User: What chemical problem does this site on a KEOPS complex subunit from a Candidatus Verstraetearchaeota archaeon pose for an 87-residue minibinder?

Target: MKERAKATPKVSVFAVLEFHYEKAEDAEIVAKTVSPDNLNLPKGLSICTALHGKLVKVEVVNRRGIASARATLDDLISSIQLAEATLQAVKT

Starting binder: GVPRRVIRLEITAEEPVVVTATVRRVDDNPDSSLRLRIDAYPDDDDDPPDPGNALSIPAAPILPGRSVTVAYRLLPNQRLVIVVELN

Folding the sequences together gives this model.
């Protein structure tokens, strides 16, 4: 059986992102914004968003390699930043 | 208190690999701080290893407009933990 290079060196990334807000209402909005309906995630990637009062916690398990993990985190962080910018604009 | 953001990564590999982490601070808010910590632990099944046995890079504040890059050669019997904190 012929093995490909990316199938041999396996890198697994488990990421936890925690975002703390001053109001639970803000945390809820962010959690809803960054938890879109099932994105049909590729095999080897799971993303779970949880809301705990004023805390939004996103857990990512990526077994697809380091480049995939980086892209996933970049997209997730960008989505959270957009949601937070929207919250700030409404409040000010 | 001040809003807090934390990103924690746990990385394992089946072969020796070099992991490079780069963190750049783009904000210039004087009330905020951005810190990077990198620790490597033996990869055990049940309990986390004693941090006293881990290779650690001390947390340091990253000044506005600056970047910090750290490279670590990760072995298959280790778990690399990278923490980025924004306060």
């Amino acid at each position: 059986m012929k093995e490909r290079a990316k199938a041999t060196p396996k890198v697994s990334v488990f990421a936890v992102l925690e975002f703390h807000y001053e109001k639970a209402e803000d945390a809820e909005i962010v959690a809803k914004t960054v938890s879109p309906d099932n994105l049909n995630l590729p095999k080897g990637l799971s993303i779970c968003t949880a809301l705990h009062g004023k805390l939004v916690k996103v857990e990512v398990v990526n077994r697809r390699g380091i480049a995939s993990a980086r892209a996933t985190l970049d997209d997730l962080i960008s989505s959270i930043q957009l949601a937070e910018a929207t919250l700030q604009a409404v409040k000010t | 208190g001040v809003p807090r953001r934390v990103i924690r990564l746990e990385i394992t590999a089946e072969e020796p690999v070099v992991v490079t982490a780069t963190v750049r601070r783009v904000d210039d808010n004087p009330d905020s701080s951005l810190r990077l910590r990198i620790d490597a632990y033996p990869d055990d099944d049940d309990d986390p290893p004693d941090p006293g046995n881990a290779l650690s890079i001390p947390a340091a504040p990253i000044l506005p407009g600056r970047s910090v890059t750290v490279a670590y050669r990760l072995l298959p019997n280790q778990r690399l933990v990278i923490v980025v904190e924004l306060n």

Expert: The site presents a strand edge, whose backbone needs hydrogen-bond partners, amid both greasy and charged side chains. The binder lays its first strand alongside and must compensate for the water it displaces. All structures and effects here come from computation, not experiment.

User: Say whether the binder swaps L9→K and I11→V raise binding.

Expert: They don't; predicted binding falls sharply. L9 rests against target A15 and L73, and I11 against target V13, but the variant cannot be placed reliably. Burying lysine's charge is a likely cost.

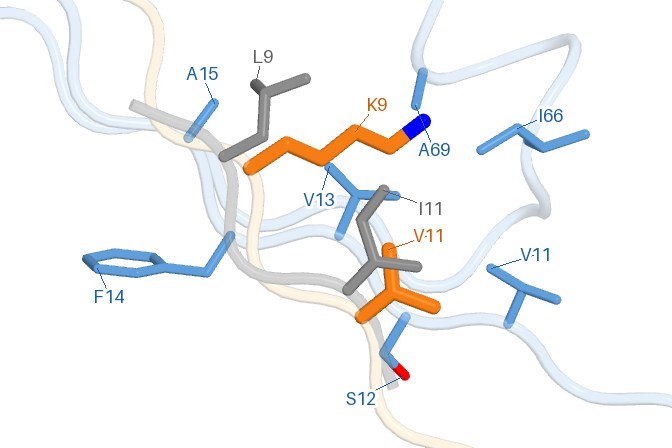
L9→K and I11→V overlaid near target V13 and A15, with old side chains gray, new ones orange and target residues blue. Dashes in these pictures mark polar contacts in a single prediction; some don't hold up in repeat predictions, and the text doesn't count them.

User: Do I11→A and E14→Y favour binding or disfavour it?

Expert: They strongly disfavour it in the prediction, leaving no dependable pose. Alanine may be too small to cover target V13, though replacing E14, which lies against target K10, could also matter.

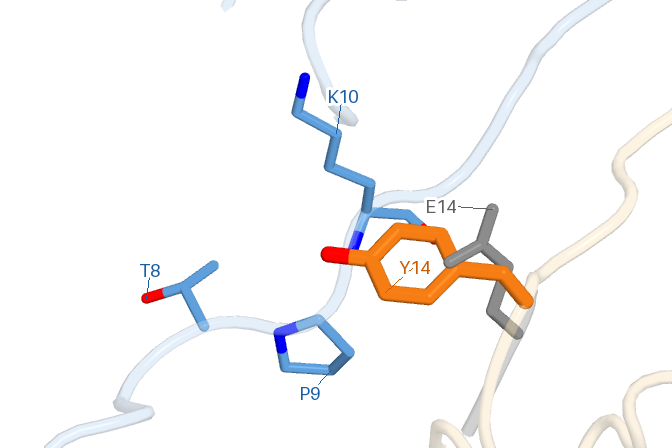
E14→Y beside target P9 and K10.

User: Assume R4→K, R8→S and A13→L are introduced. Is binding predicted to drop?

Expert: Yes, it's predicted to drop steeply. R4 and R8 make backbone hydrogen bonds with target H20 and V16, while A13 only grazes the target. The variant's placement is uncertain, and the old contacts single out no culprit.

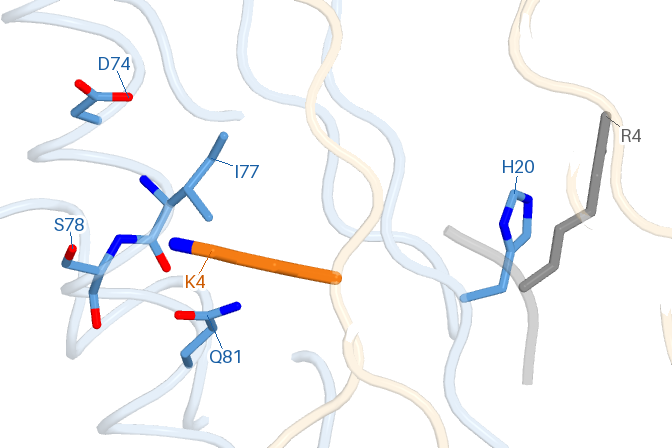
R4→K overlaid near target H20.

User: Do I7→G, T12→V and E15→S tend to improve or spoil binding?

Expert: They're predicted to spoil it badly, with no clear docking. Glycine removes the side chain meeting target L17 and I77 and may loosen the strand. T12's pairing with target S12 and E15's contact with target P9 could suffer too.

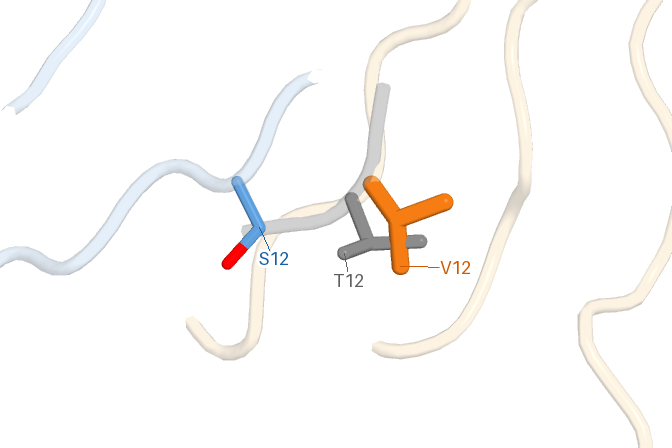
T12→V overlaid near target S12.

User: Is the E10→N, I11→K variant predicted to bind more strongly?

Expert: No, it's predicted to bind far more weakly, and its position is unresolved. E10 pairs with target F14 through backbone, which asparagine could also do, so I suspect the lysine facing nonpolar target V13.

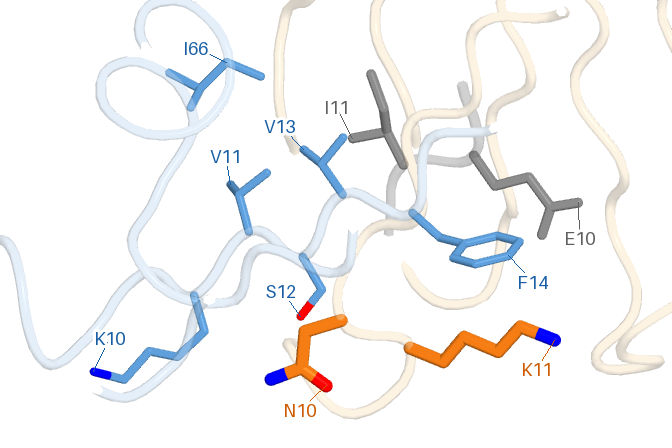
E10→N and I11→K overlaid near target V13 and F14.

User: How would I7→M and I11→V change engagement?

Expert: They leave modelled engagement about unchanged, so the start remains the best design so far. Methionine keeps target L17 but loses target I77, and valine still meets target V13. Since I11→V is tolerated here, L9→K is the likelier cause of the first step's loss.

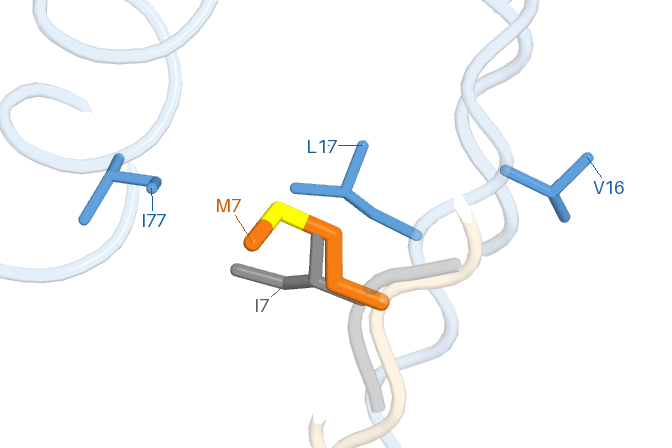
I7→M beside target L17 and I77.

User: Say whether R4→M and I11→T raise binding.

Expert: They don't; they greatly lower predicted binding, and no trustworthy pose emerges. Threonine is shaped like valine, but its hydroxyl may suit target V13 poorly. That cannot be separated from losing arginine against target H20.

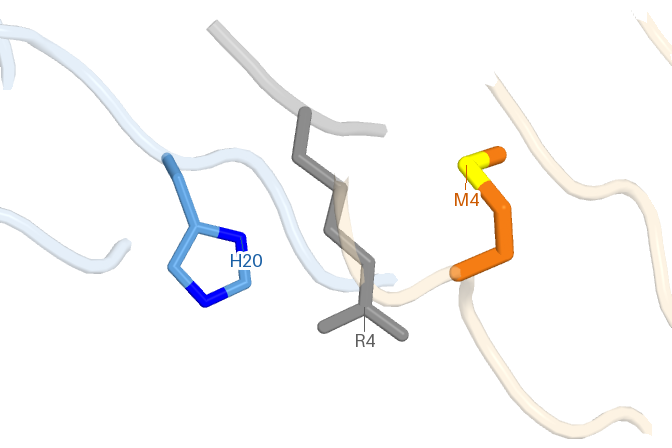
R4→M overlaid near target H20.

User: Do E10→K and E15→L favour binding or disfavour it?

Expert: They're computed to disfavour it heavily. The glutamates lie against target F14 and P9, whereas the variant finds no definite seat. The shift toward positive charge may be unwelcome near target K10, but the contacts don't establish that.

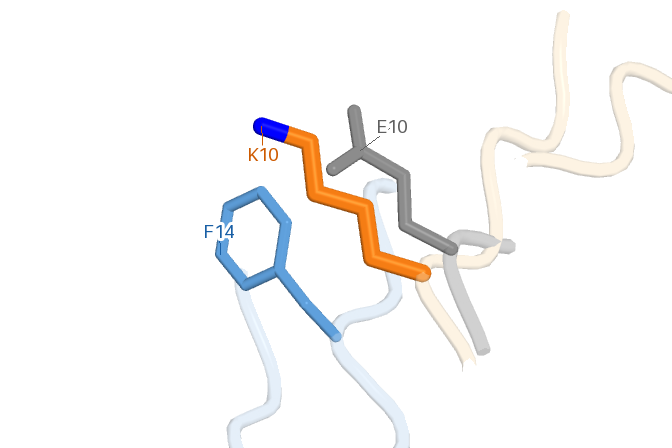
E10→K overlaid near target F14.

User: Assume E10→A, A21→T and S33→T are introduced. Is binding predicted to drop?

Expert: No, it's predicted to rise, and all three swaps enter the best design so far. Alanine keeps the backbone bond and contact with target F14. Positions 21 and 33, on the binder's second and third strands, make no lasting target contact before or after. Threonine generally suits strands, but the contacts leave this gain unexplained.

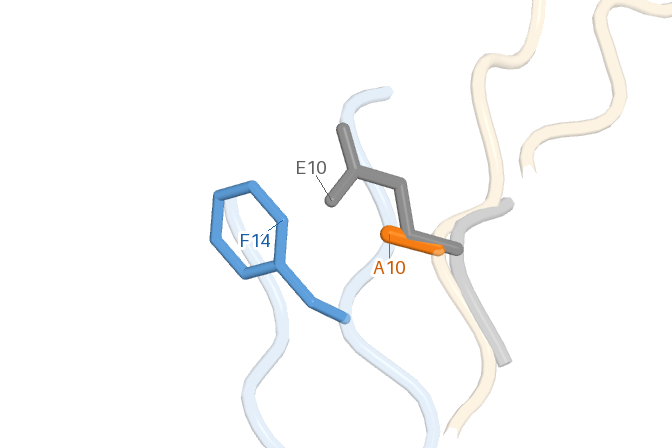
E10→A beside target F14.

User: On that design, do A13→H, R35→Y and D39→S tend to improve or spoil binding?

Expert: They're expected to spoil it severely, with the binder's placement in doubt. A13 merely brushes target K10 and V11, and the other two have no persistent target contact. Histidine may crowd the strand's end, or the third-strand swaps may disturb the fold.

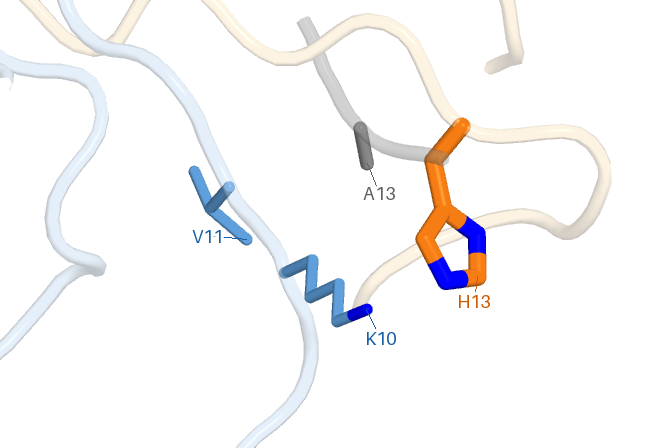
A13→H overlaid near target K10 and V11.

User: Is the R5→H, L9→R, I11→K variant predicted to bind more strongly?

Expert: No, predicted binding is far weaker, with no reliable arrangement. Two positive charges replace the greasy side chains covering target V13, A15 and L73, which probably makes burial costly. Binder R5's salt bridge to target E84 is given up as well.

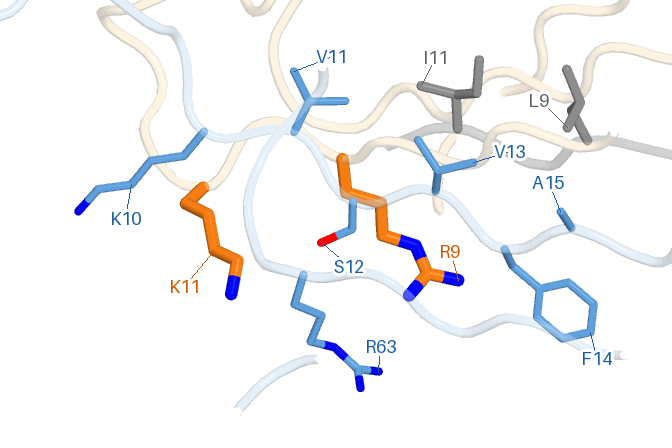
L9→R and I11→K overlaid near target V13 and A15.

User: How would G1→S, V2→L and P3→V change engagement?

Expert: They strengthen predicted engagement, and all three are carried forward. This end of the binder previously made almost no contact. Now S1 hydrogen-bonds with target E22 and D26, L2 nestles against target F19 and Y21, and V3 pairs with the backbone of target H20 while touching target Y21 and E22.

Proline lacks a backbone NH, so replacing it plausibly lets the strand pairing extend, while leucine offers the aromatic rings more nonpolar surface. No single swap can take the credit, and the gain comes despite R5 losing its salt bridge to target E84.

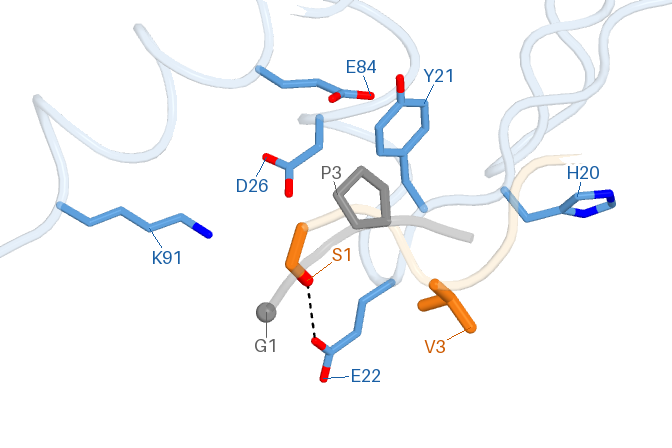
P3→V and G1→S beside target H20, Y21, E22 and D26.

User: Say whether L2→V, V3→P and A10→E raise binding.

Expert: They don't; they lower predicted binding. Position 2 leaves target F19 and Y21, proline only skims target H20, and S1 loses its backbone bond to target E22. Position 10 stays paired with target F14, and R5's salt bridge returns. The loosened N-terminus seems the likeliest cause.

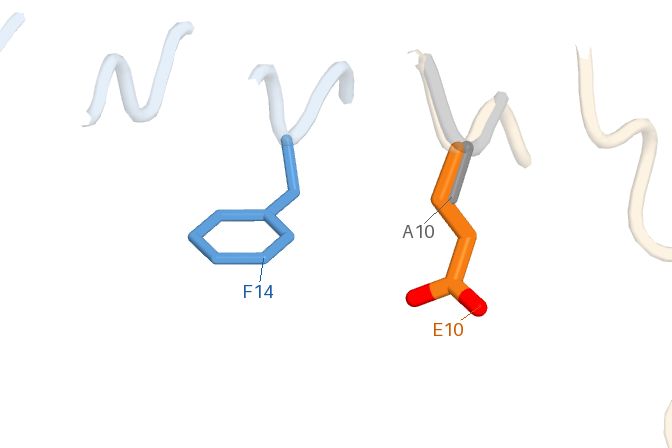
A10→E beside target F14.

User: Do A10→E and T20→P favour binding or disfavour it?

Expert: They favour it in the prediction, and both join the best design so far. Position 10 keeps its backbone bond to target F14, and binder position 20 has no consistent target contact as either residue, so the contacts offer no explanation. This step does suggest that glutamate was not the main trouble in the previous one.

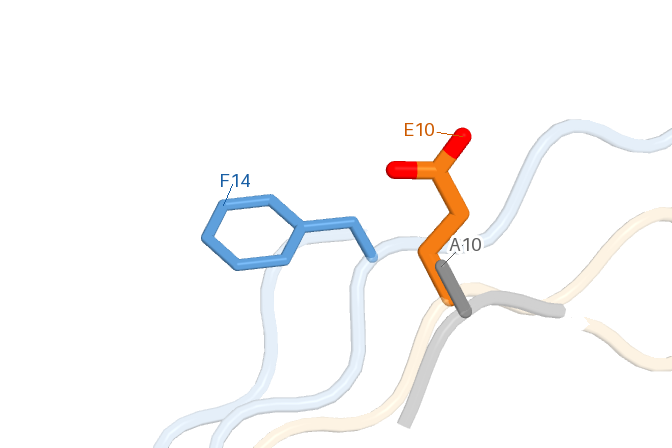
A10→E next to target F14.

User: Assume V6→F, L9→E and E14→D are introduced. Is binding predicted to drop?

Expert: Yes, it's predicted to drop a long way. The binder shifts, and these positions lose their hold on target E18, A15, L73 and K10. A carboxylate on the nonpolar patch that L9 covered is a plausible cause, though the other swaps may contribute.

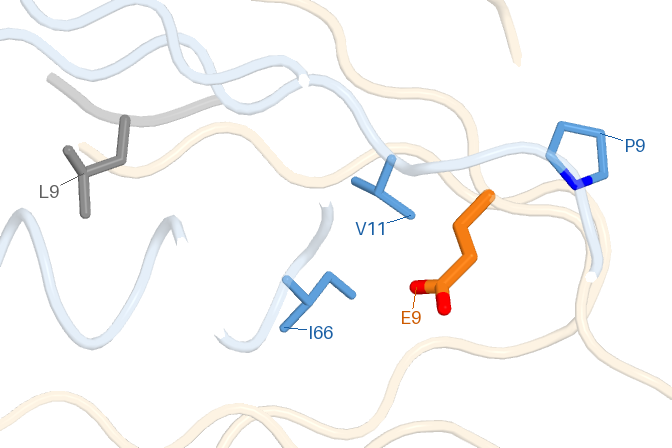
L9→E near target P9, V11 and I66, with the old binder laid onto the new pose.

User: Do L2→T, V3→L and V6→L tend to improve or spoil binding?

Expert: They spoil modelled binding considerably. The binder moves, threonine fails to hold target F19 and Y21, and the backbone bonds from positions 1 and 3 disappear, although L6 stays paired with target E18. Binder I38 gains contacts with target I66 and R70, and R5 regains its salt bridge, but these apparently cannot compensate for the lost N-terminal grip.

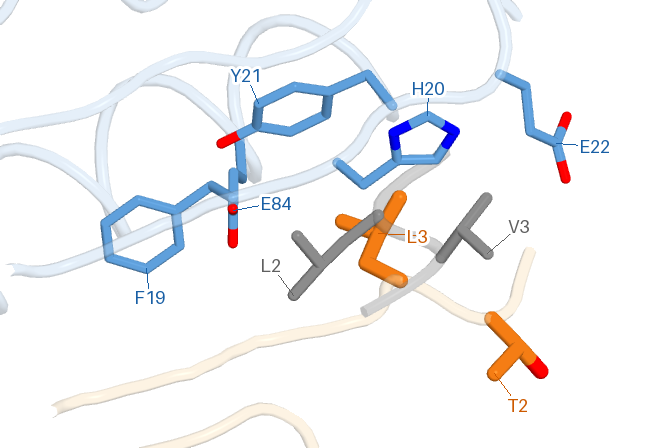
V3→L and L2→T beside target F19, H20 and Y21.

User: Is the S1→V, R5→Q, I7→Q variant predicted to bind more strongly?

Expert: No, it's expected to bind much more weakly, and it has no settled position. Glutamine would put a polar amide against target L17 and I77, where nonpolar methionine was tolerated in an earlier step. S1's hydrogen bond to target D26 and R5's contact with target F19 are also at stake.

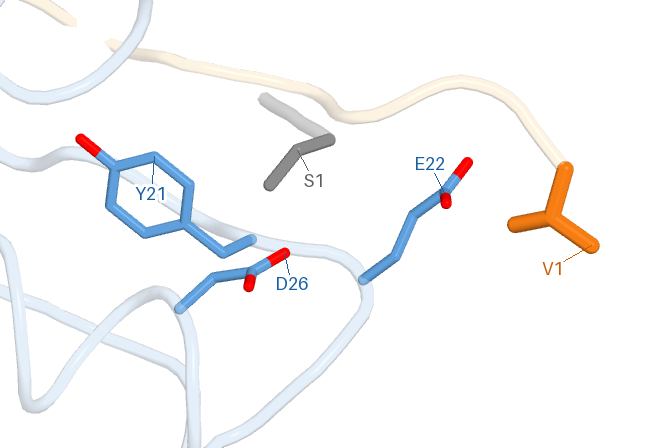
S1→V overlaid near target E22 and D26.

User: How would L9→F and E10→K change engagement?

Expert: They weaken computed engagement. Phenylalanine still meets target A15 and L73, and lysine keeps the backbone bond to target F14 while leaning on that residue. No lost contact explains the decline; the ring may fit less well, or the reversed charge may cost something.

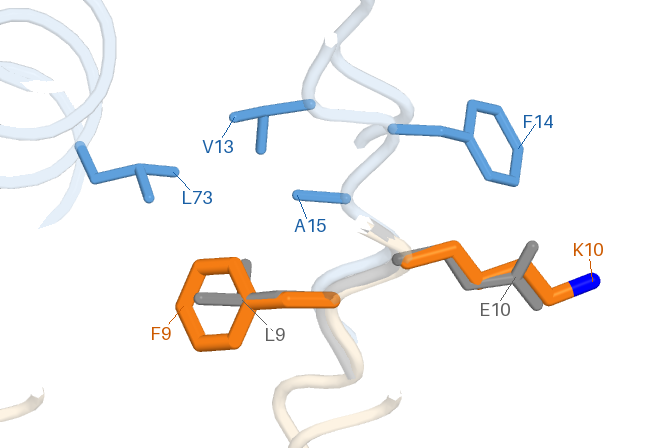
L9→F and E10→K beside target F14, A15 and L73.

User: Say whether L9→I, E10→R and E14→K raise binding.

Expert: They don't; predicted binding falls. Isoleucine retains target A15 and L73, arginine pairs with target F14, and binder I11 gains a contact with target I66. K14 keeps its backbone bond to target K10 but no longer rests against it, perhaps through charge repulsion. Every variant with a positive residue at binder position 10 fares worse, though that swap never occurs alone.

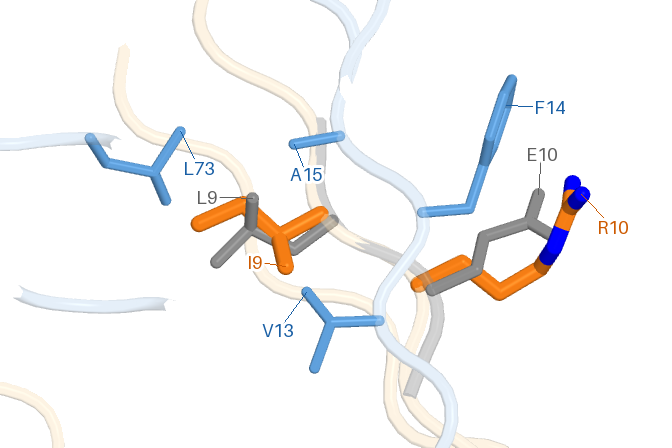
L9→I and E10→R beside target F14, A15 and L73.

User: Which design is best overall, and what does this target want from a binder?

Expert: The best carries G1→S, V2→L, P3→V, T20→P, A21→T and S33→T, with position 10 back at glutamate. It is predicted to bind far better than the start, with a confidently modelled interface.

Final binder: SLVRRVIRLEITAEEPVVVPTTVRRVDDNPDSTLRLRIDAYPDDDDDPPDPGNALSIPAAPILPGRSVTVAYRLLPNQRLVIVVELN

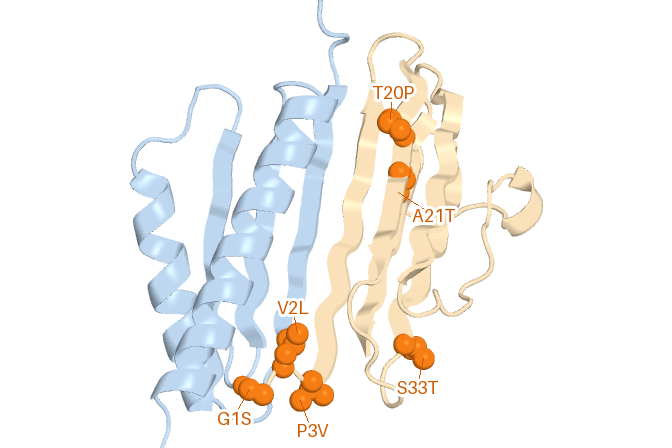
The final complex, with the target pale blue, the binder pale orange and side chains that differ from the start as orange spheres.

The predictions favour a long binder strand whose backbone pairs with the target's edge from K10 to E22. Along it, they favour nonpolar side chains: I7 against target L17 and I77, L9 against target A15 and L73, and I11 against target V13. Methionine at 7 and valine at 11 are tolerated together. Binder V17 and V19 add nonpolar contacts with target P9, V11 and I66.

At the N-terminus, the preferred combination is S1, L2 and V3, which extends the hydrogen bonding and covers target F19 and Y21, even at the expense of the salt bridge to target E84. Glutamate or alanine suits binder position 10, and E14 is worth keeping beside target K10.

The predictions argue against charged, polar or very small residues at binder positions 7, 9 and 11, proline at 3, and positive charge at 10 or 14. Because the swaps come in groups, each of these preferences remains an inference.